The target is a phage head closure protein from Bacteroides, or possibly one domain of it. The site spans several strands and adjoining loops, where basic side chains lie beside a tyrosine-rich stretch.

Target sequence: MQAGQLKDIIEFEKRELITNEFNEQMIEYHKCLTTKAQVEYSSGSRAIENNEMVVNYSPTFNIRYYHNINETMRIKFNNQYYRIVSIQPFKQYQYKRIITELINE

Starting binder, a nanobody (VHH): QVQLQESGGGLVQAGGSLRLSCVASGRISSEDSMVWFRQAPGKERKFVAAITGGETYYAESVKGRFTISRDNAKNTVHLQMNSLKPEDTAVYYCHSEQLSDLNDYWGKGTQVTVSS

Structure prediction before any mutation:
């Protein structure tokens, strides 16, 4: 991996269980890592949902491998949030490839 | 611009300990990554340990023996190396990945030699 390819800044947020003011357990996200990334958009995938063809945009984020991240975290990029679908560690390439999906509300 | 200077290398017997330091000149954010690599003679440079903020990451070969730490007030990162083995013999390099620019910064290295 070439360092010059990491041209964007992204934030990782980890999920935490919080007790609100009504003694209810809720999930909140808190920033745990800010790092450089290469952002690649997939060419779009086609899937059939409820007998209808849909096209999914799945941004991929490539980061240095020496960060502790996992699939329960989410990514904030350009004021949007992305769910982590999978993380592919590439030790010979010294980076991690993160497949995501946009979180809609 | 950031310049990195390593210190603390030397000759030590197997089973011994050394503490490496890397002092950065210039401004370093706690969110910048500070990383140790090492290079044995005739070998490729290999990852040892990293610290970003308060989170650490270790190569499997050094887990439990090496500890990376950071003193943000002094712009210094340390590598505490315990239970040293001859296989740990290498030049150790300090590396910084800065969020504020696209450049990677490297120190000149410090030699660590572990005799049996």
């Amino acid at each position: 991996m070439q360092a010059g390819q990491l041209k964007d800044i992204i934030e990782f947020e980890k999920r935490e269980l919080i007790t609100n003011e009504f003694n209810e357990q809720m999930i909140e996200y808190h920033k745990c890592l800010t790092t450089k990334a290469q952002v690649e958009y997939s060419s779009g995938s086609r899937a059939i949902e409820n007998n209808e063809m849909v096209v999914n945009y799945s941004p991929t984020f490539n980061i240095r491998y020496y960060h502790n991240i996992n699939e329960t975290m989410r990514i904030k990029f350009n004021n949007q949030y992305y769910r982590i679908v999978s993380i592919q560690p590439f030790k010979q390439y010294q980076y991690k490839r993160i497949i995501t999906e946009l979180i809609n509300e | 611009q950031v310049q990195l200077q390593e210190s603390g290398g030397g000759l030590v017997q197997a089973g011994g300990s050394l503490r490496l330091s890397c002092v950065a000149s210039g401004r370093i954010s706690s969110e910048d990554s500070m990383v140790w690599f090492r290079q044995a003679p005739g070998k490729e440079r290999k990852f040892v340990a990293a610290i970003t903020g308060g989170e650490t990451y270790y190569a499997e070969s050094v887990k439990g023996r090496f500890t990376i730490s950071r003193d943000n007030a002094k712009n210094t990162v340390h590598l505490q190396m315990n239970s040293l083995k001859p296989e740990d013999t290498a030049v150790y390099y300090c590396h910084s990945e800065q969020l504020s620019d696209l450049n990677d910064y490297w120190g000149k290295g410090t030699q660590v030699t572990v005799s049996s």

Residues are numbered sequentially along each chain, not by an antibody scheme. At the start, the binder's CDR2, with help from CDR1 and framework F47, meets the target's Y65–N68 loop, while CDR3 reaches the target's K7, T34–K36 and R64. All structures here are models, and every effect on binding is predicted from them rather than measured. Each round alters the working design, the best binder so far, and is compared with it.

## Round 1: E31A/L102G

The binder's E31, in CDR1, forms a salt bridge with the target's K31, and L102, in CDR3, rests against the target's K7. Compared with the working design, the binder carrying E31A/L102G shows a large predicted loss of affinity. No reliable pose emerges. Removing both a charge pair and a nonpolar contact could explain this, though their shares cannot be separated.

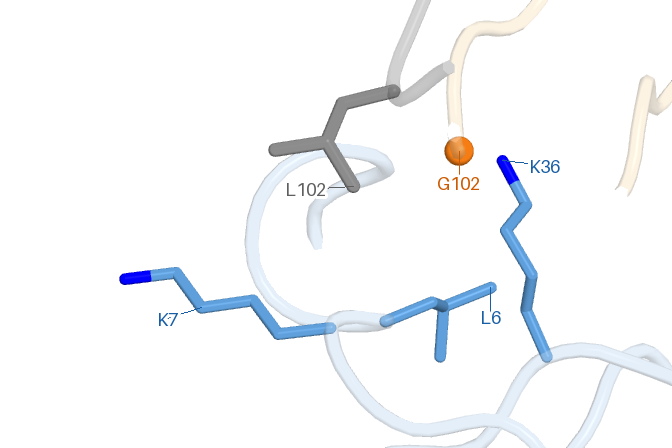
L102G near the target's L6, K7 and K36, with the old side chain gray, the new one orange and target residues blue. Throughout, dashed lines are the polar contacts of just the one model drawn; some don't hold up in repeat predictions, and the text doesn't count them.

## Round 2: Q98E/D101Y

The binder's Q98 and D101, both in CDR3, make backbone hydrogen bonds with the target's K36. With Q98E/D101Y installed, the binder is expected to prove far inferior. Its placement becomes uncertain. Backbone bonds depend on loop shape, which moving a negative charge and adding a bulky ring may disturb.

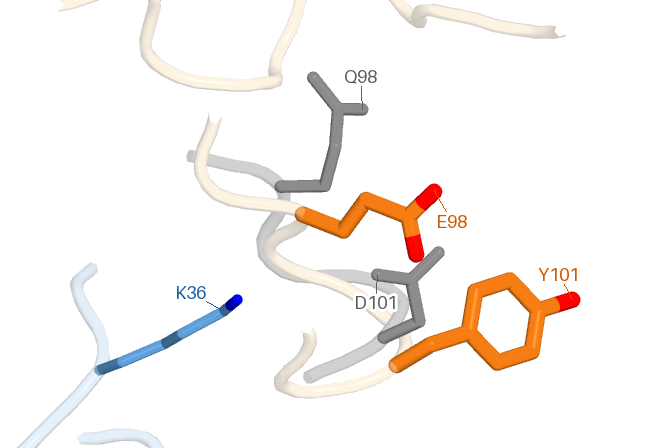
Q98E and D101Y beside the target's K36.

## Round 3: E31P/H95R

The binder's E31 pairs with the target's K31, while H95, at the base of CDR3, grazes the target's R64 and Y66. The predicted effect of E31P/H95R on affinity is detrimental. P31 only brushes the target's T34, and R95 sits close to the like-charged R64. The binder's D104 gains contact with the target's A3, but E97 stops nestling against K36. A lost salt bridge and added repulsion are plausible causes.

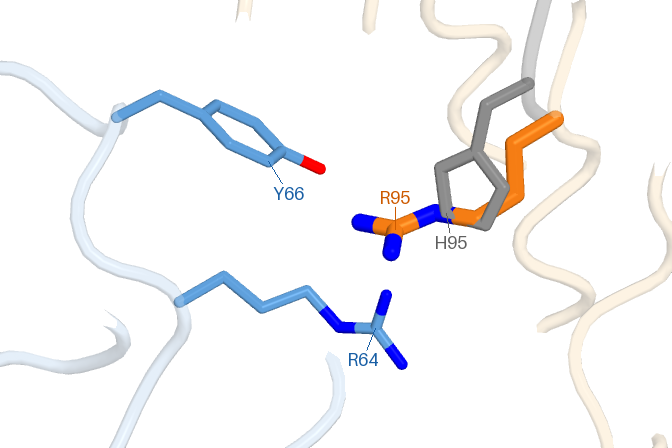
H95R beside the target's R64 and Y66.

## Round 4: E31M/Y57P/E97P

Besides E31, partner of the target's K31, this round changes two well-connected binder residues. Y57, in CDR2, lies along the target's Y65, Y66 and H67. E97, in CDR3, touches the target's K36, forms a salt bridge with R64 and hydrogen bonds to Y66. E31M/Y57P/E97P is a large predicted loss for binding. The model finds no convincing arrangement, perhaps because the acids are gone and proline constrains both loops.

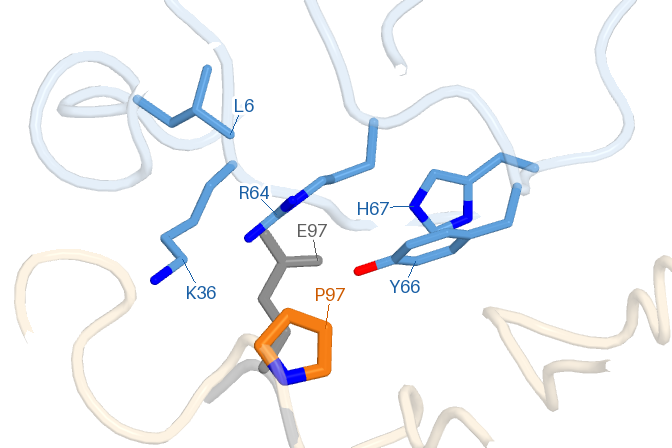
E97P near the target's K36, R64, Y66 and H67, with the variant laid onto the earlier design's pose.

## Round 5: V35F/A50G/Y57V

The binder's V35 in CDR1 and A50 and Y57 in CDR2 all touch the target's Y66. Modelled binding deteriorates sharply after V35F/A50G/Y57V. No pose can be trusted. Phenylalanine may crowd the target's ring from one side while glycine withdraws support from another.

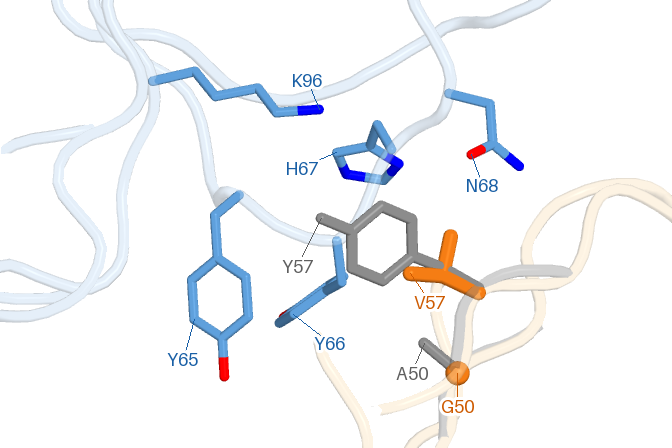
Y57V and A50G near the target's Y65–N68 loop, with the variant laid onto the earlier design's pose.

## Round 6: V35I/Y57W

V35I/Y57W enlarges two binder residues that contact the target's Y66. Relative to the working design, this binder shows a large drop in computed affinity. It has no well-defined position on the target. Both substitutions look conservative, but the space around Y66 may not accommodate their combined bulk.

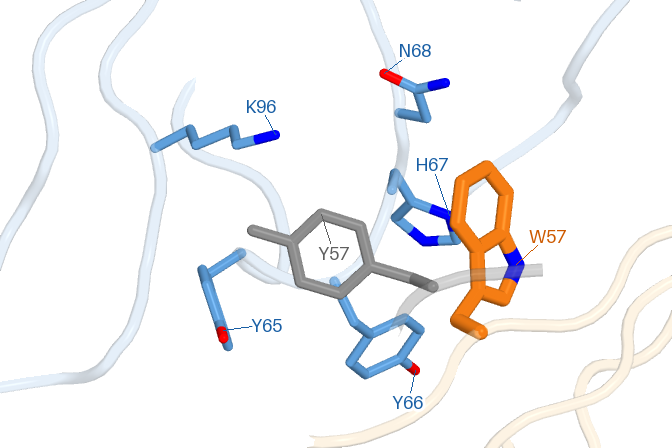
Y57W beside the target's Y65, Y66, H67 and N68.

## Round 7: V35T/T56S

The binder's V35 leans on the target's Y66, and T56, in CDR2, makes a backbone hydrogen bond with the target's N68. With V35T/T56S installed, the binder is predicted to be inferior. Its pose is unresolved. Threonine resembles valine in shape but replaces a methyl with a hydroxyl, which may suit the aromatic neighbour less well. S56 could also contribute.

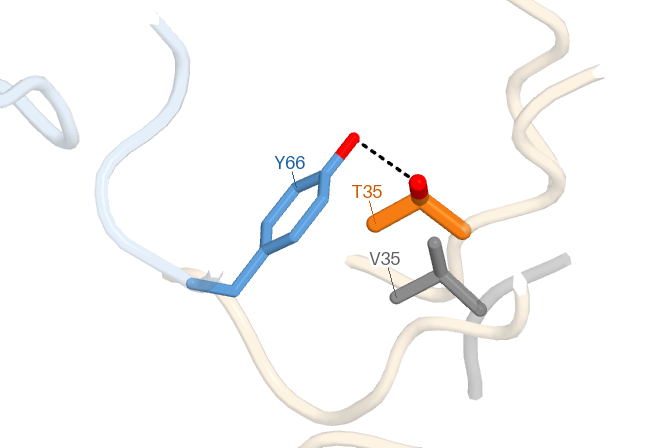
V35T beside the target's Y66.

## Round 8: S33R/E97K

The binder's S33, in CDR1, lightly touches the target's Y66 and H67, and E97 pairs with the target's R64. The expected effect of S33R/E97K on affinity is strongly detrimental. No dependable complex is modelled. Reversing one charge and adding another positive one probably sets the binder against the target's K36 and R64.

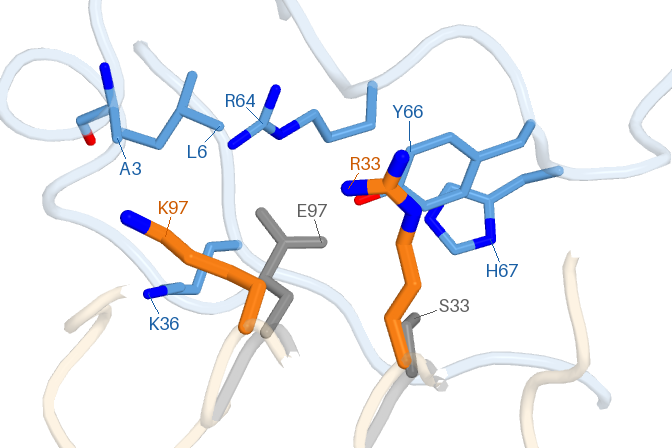
E97K and S33R near the target's K36, R64, Y66 and H67, with the variant laid onto the earlier design's pose.

## Round 9: S33D/E97D/Q98G

The binder's S33 skims the target's Y66 and H67, E97 links R64 and Y66, and Q98 has a backbone bond with K36. S33D/E97D/Q98G is a large computed loss for binding. The binder cannot be placed with assurance, so negative charge alone seems insufficient. Aspartate has less reach than glutamate, and glycine may loosen CDR3.

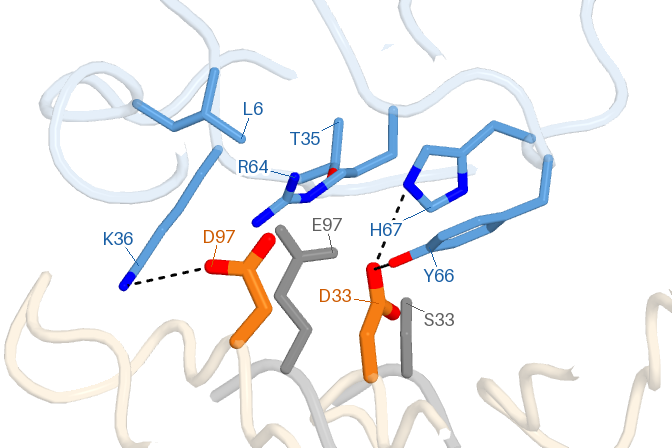
E97D and S33D near the target's K36, R64, Y66 and H67.

## Round 10: T56H/Y57W/Q98W

The binder's T56 and Q98 make backbone bonds with the target's N68 and K36, respectively, and Y57 covers the target's Y65–H67. Predicted binding deteriorates after T56H/Y57W/Q98W.

H56 holds no lasting contact, and W98 only grazes K36. W57 hydrogen bonds to the backbone of Y66 and lies against Y66, H67 and N68. Elsewhere, the binder's E31 presses closer to the target's K31, F37 reaches Y66 and E55 pairs with K14, while A50 and T52 lose their hold on Y66 and H67. The gains apparently do not repay the losses.

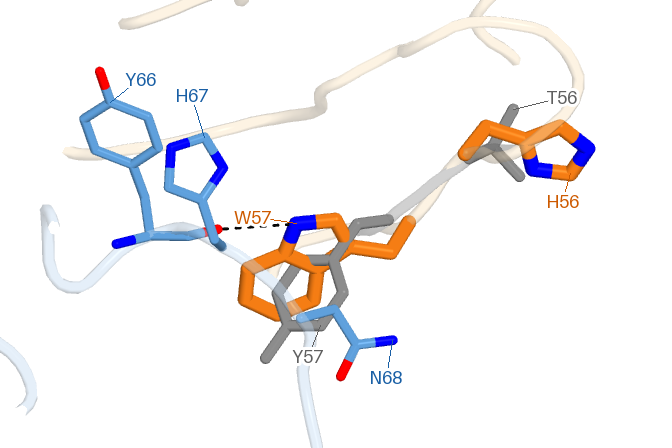
Y57W and T56H near the target's Y66, H67 and N68, with the old binder laid onto the new pose.

## Round 11: S33Y/L99F

The binder's S33 lies at the edge of the target's Y66 and H67, and L99, in CDR3, sits against the target's T34 and T35. Compared with the working design, the binder carrying S33Y/L99F shows a steep predicted loss of affinity. No credible pose results. Rigid aromatic rings may fit poorly where a small serine and a more adaptable leucine sat.

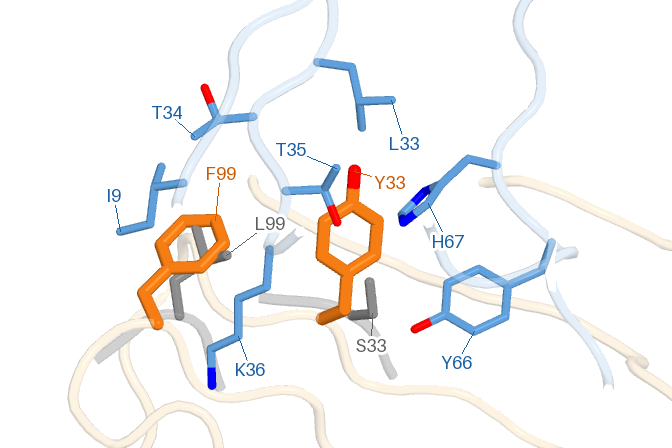
L99F and S33Y near the target's T34, T35, Y66 and H67.

## Round 12: Y57I/E97D/L99N

The binder's Y57 contacts the target's Y65–H67, E97 engages K36, R64 and Y66, and L99 covers T34 and T35. With Y57I/E97D/L99N installed, the binder is expected to prove much inferior. Its docking is again unclear. Shortening the acid and making position 99 polar could both weaken CDR3's grip, and the part played by I57 is unknown.

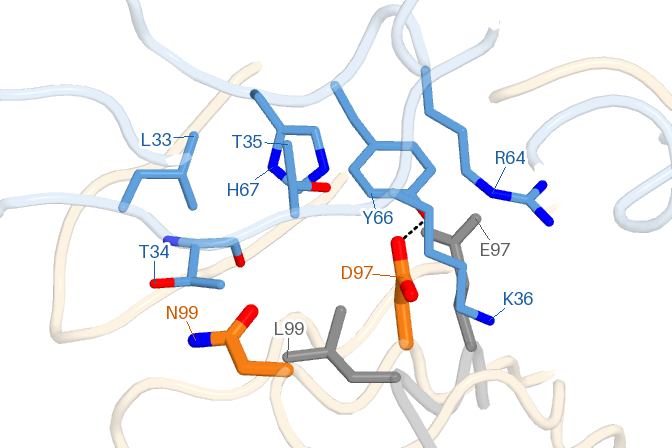
E97D and L99N near the target's T34–K36, R64 and Y66.

## Round 13: Y57N/N103G

The binder's Y57 rests along the target's Y65–H67, while N103, in CDR3, makes only glancing contact with the target's K36. The predicted effect of Y57N/N103G on affinity is beneficial, and this becomes the working design.

N57 hydrogen bonds to the backbone of Y66 and touches N68, while G103 remains marginal. In the binder's framework, F37 now meets Y66 and F47 makes a backbone bond with Y65. The binder's E55 pairs with the target's K14, although T52 leaves H67 and Q98 loses its bond with K36.

W57 also bonded to Y66 in round 10, so that bond alone is no explanation. Asparagine may supply it with less bulk, or glycine may help CDR3 settle.

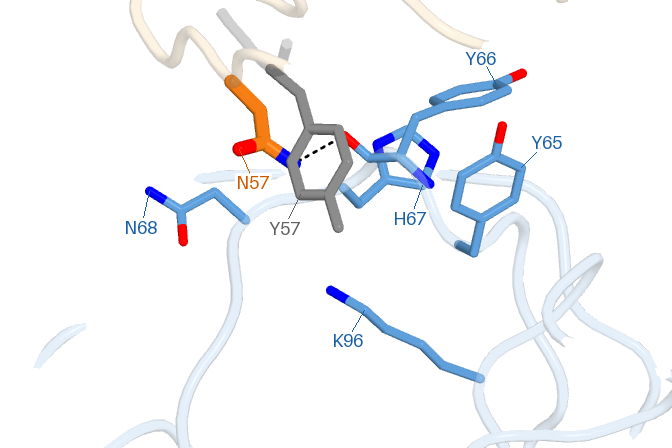
Y57N beside the target's Y65, Y66, H67 and N68.

## Round 14: A50V/E55Q/Q98V

The binder's A50 touches the target's Y66, E55 in CDR2 forms a salt bridge with K14, and Q98 now just brushes K36. A50V/E55Q/Q98V is a predicted gain for binding, and all three changes join the working design.

V50 keeps the Y66 contact, Q55 hydrogen bonds to the backbone of the target's N68, and V98 stays peripheral. The binder's E97 loses a hydrogen bond to the target's T35 but settles against Y66, and L99 reaches I9. Valine may fill the space beside Y66 better, and glutamine's amide can donate a hydrogen bond where glutamate cannot.

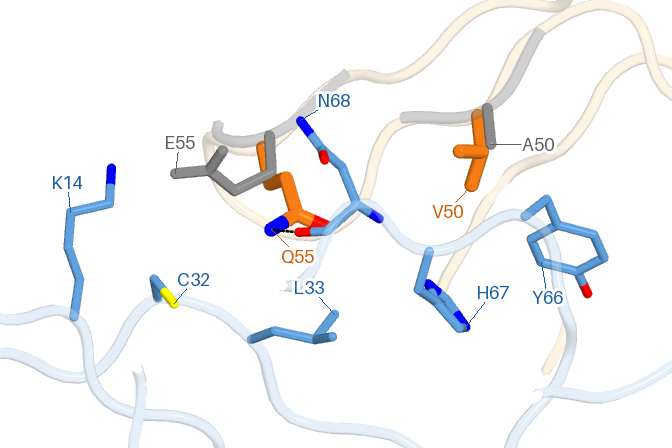
E55Q and A50V near the target's K14, Y66, H67 and N68.

## Round 15: V50A/Q55G

The binder's V50 supports the target's Y66, and Q55 bonds to the backbone of N68. Modelled binding deteriorates after V50A/Q55G. A50 still meets Y66, but G55 has no stable contact. The binder's S33 moves against Y66, and T52 trades the target's L33 for Y66 and H67. E97 loses its salt bridge with R64 and its snug fit against Y66. Trimming CDR2 thus appears to unsettle CDR3 as well.

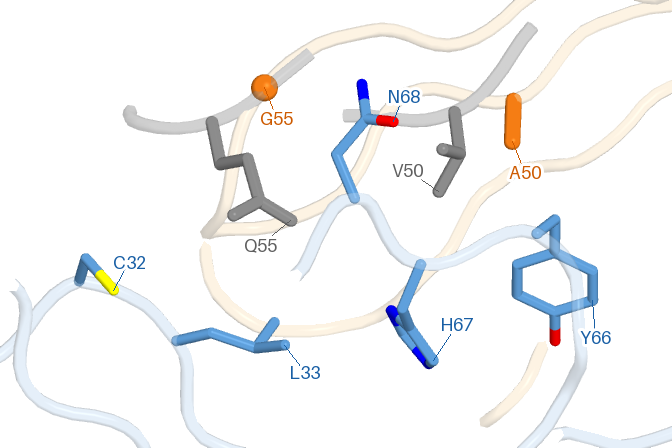
Q55G and V50A near the target's L33, Y66, H67 and N68.

## Round 16: Q55E/N57T/E97D

The binder's Q55 and N57 bond to the target's backbone at N68 and Y66, respectively. E97 lies against K36 and Y66, pairs with R64 and hydrogen bonds to Y66 and H67. Against the working design, the binder carrying Q55E/N57T/E97D shows a loss of computed affinity.

E55 returns to the target's K14, T57 keeps only the N68 contact, and D97 forms salt bridges with K36 and R64 but leaves Y66 and H67. The binder's L99 also loses I9. The added charge pairs seem a poor exchange for hydrogen bonds to the loop.

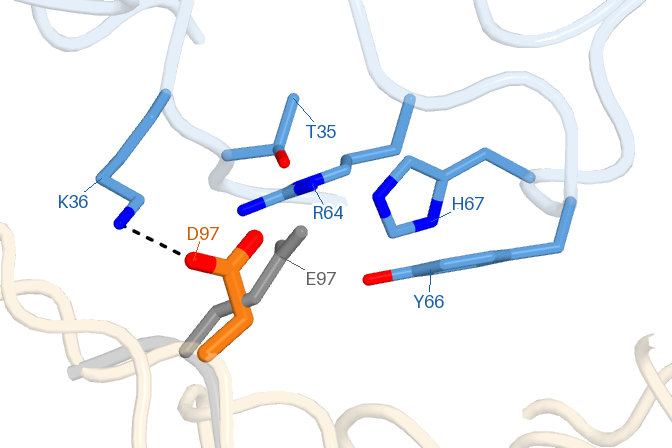
E97D near the target's K36, R64, Y66 and H67.

## Round 17: V50A/Q55E/G103S

The binder's V50 contacts the target's Y66, Q55 bonds to N68, and G103 skims K36. With V50A/Q55E/G103S installed, the binder is predicted to be inferior.

A50 still touches Y66, E55 pairs with the target's K14 and meets C32, and S103 remains marginal. The binder's H95 gains contact with Y66, but E97 shifts from Y66 to a hydrogen bond with T35, and L99 loses I9. This largely undoes the contacts gained in round 14 even though V98 remains, which points toward positions 50 and 55 without isolating either.

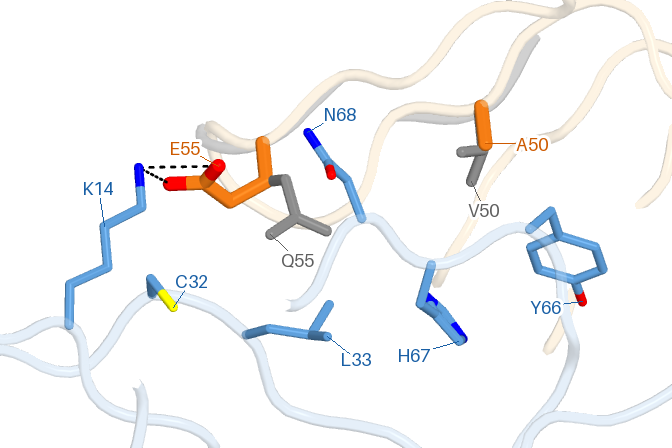
Q55E and V50A near the target's K14, C32, Y66 and N68.

## What the target wants

The best design comes from round 14 and carries A50V/E55Q/Y57N/Q98V/N103G. It is predicted to bind far better than the starting binder, with moderate confidence in the modelled interface.

Final sequence: QVQLQESGGGLVQAGGSLRLSCVASGRISSEDSMVWFRQAPGKERKFVAVITGGQTNYAESVKGRFTISRDNAKNTVHLQMNSLKPEDTAVYYCHSEVLSDLGDYWGKGTQVTVSS

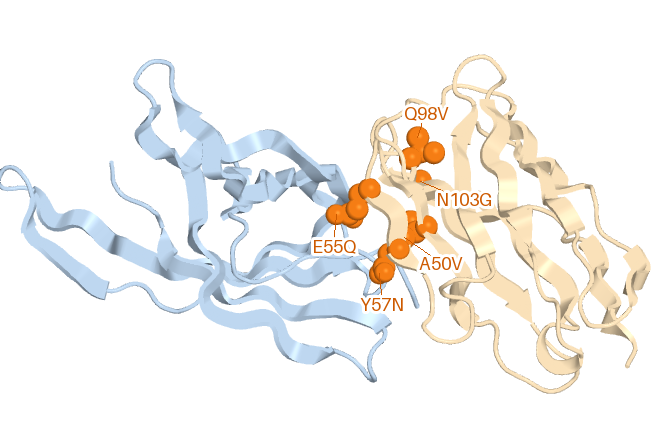
The whole final complex, with the target pale blue, the binder pale orange and side chains that differ from the start as orange spheres.

Because no change was tested alone, these preferences are inferences. The predictions favor a nonpolar cradle for the target's Y66, built from the binder's V35, F37, F47 and V50. Beside it, they favor neutral amides at binder positions 55 and 57 that hydrogen bond to the target's backbone at N68 and Y66.

In CDR3, they favor glutamate at 97, long enough to reach the target's R64, Y66 and H67 together, and leucines at 99 and 102 to cover the target's K7, I9 and T34–K36. The binder's acidic E31 and D104 complement the target's K31 and K36. Binder positions 98 and 103 contribute little direct contact.

The predictions argue against positive charge near the target's K36 and R64, extra bulk at binder positions 33 and 35, and shortening or removing the acid at 97. They also disfavor trading hydrogen bonds to the target's Y66–N68 loop for additional salt bridges.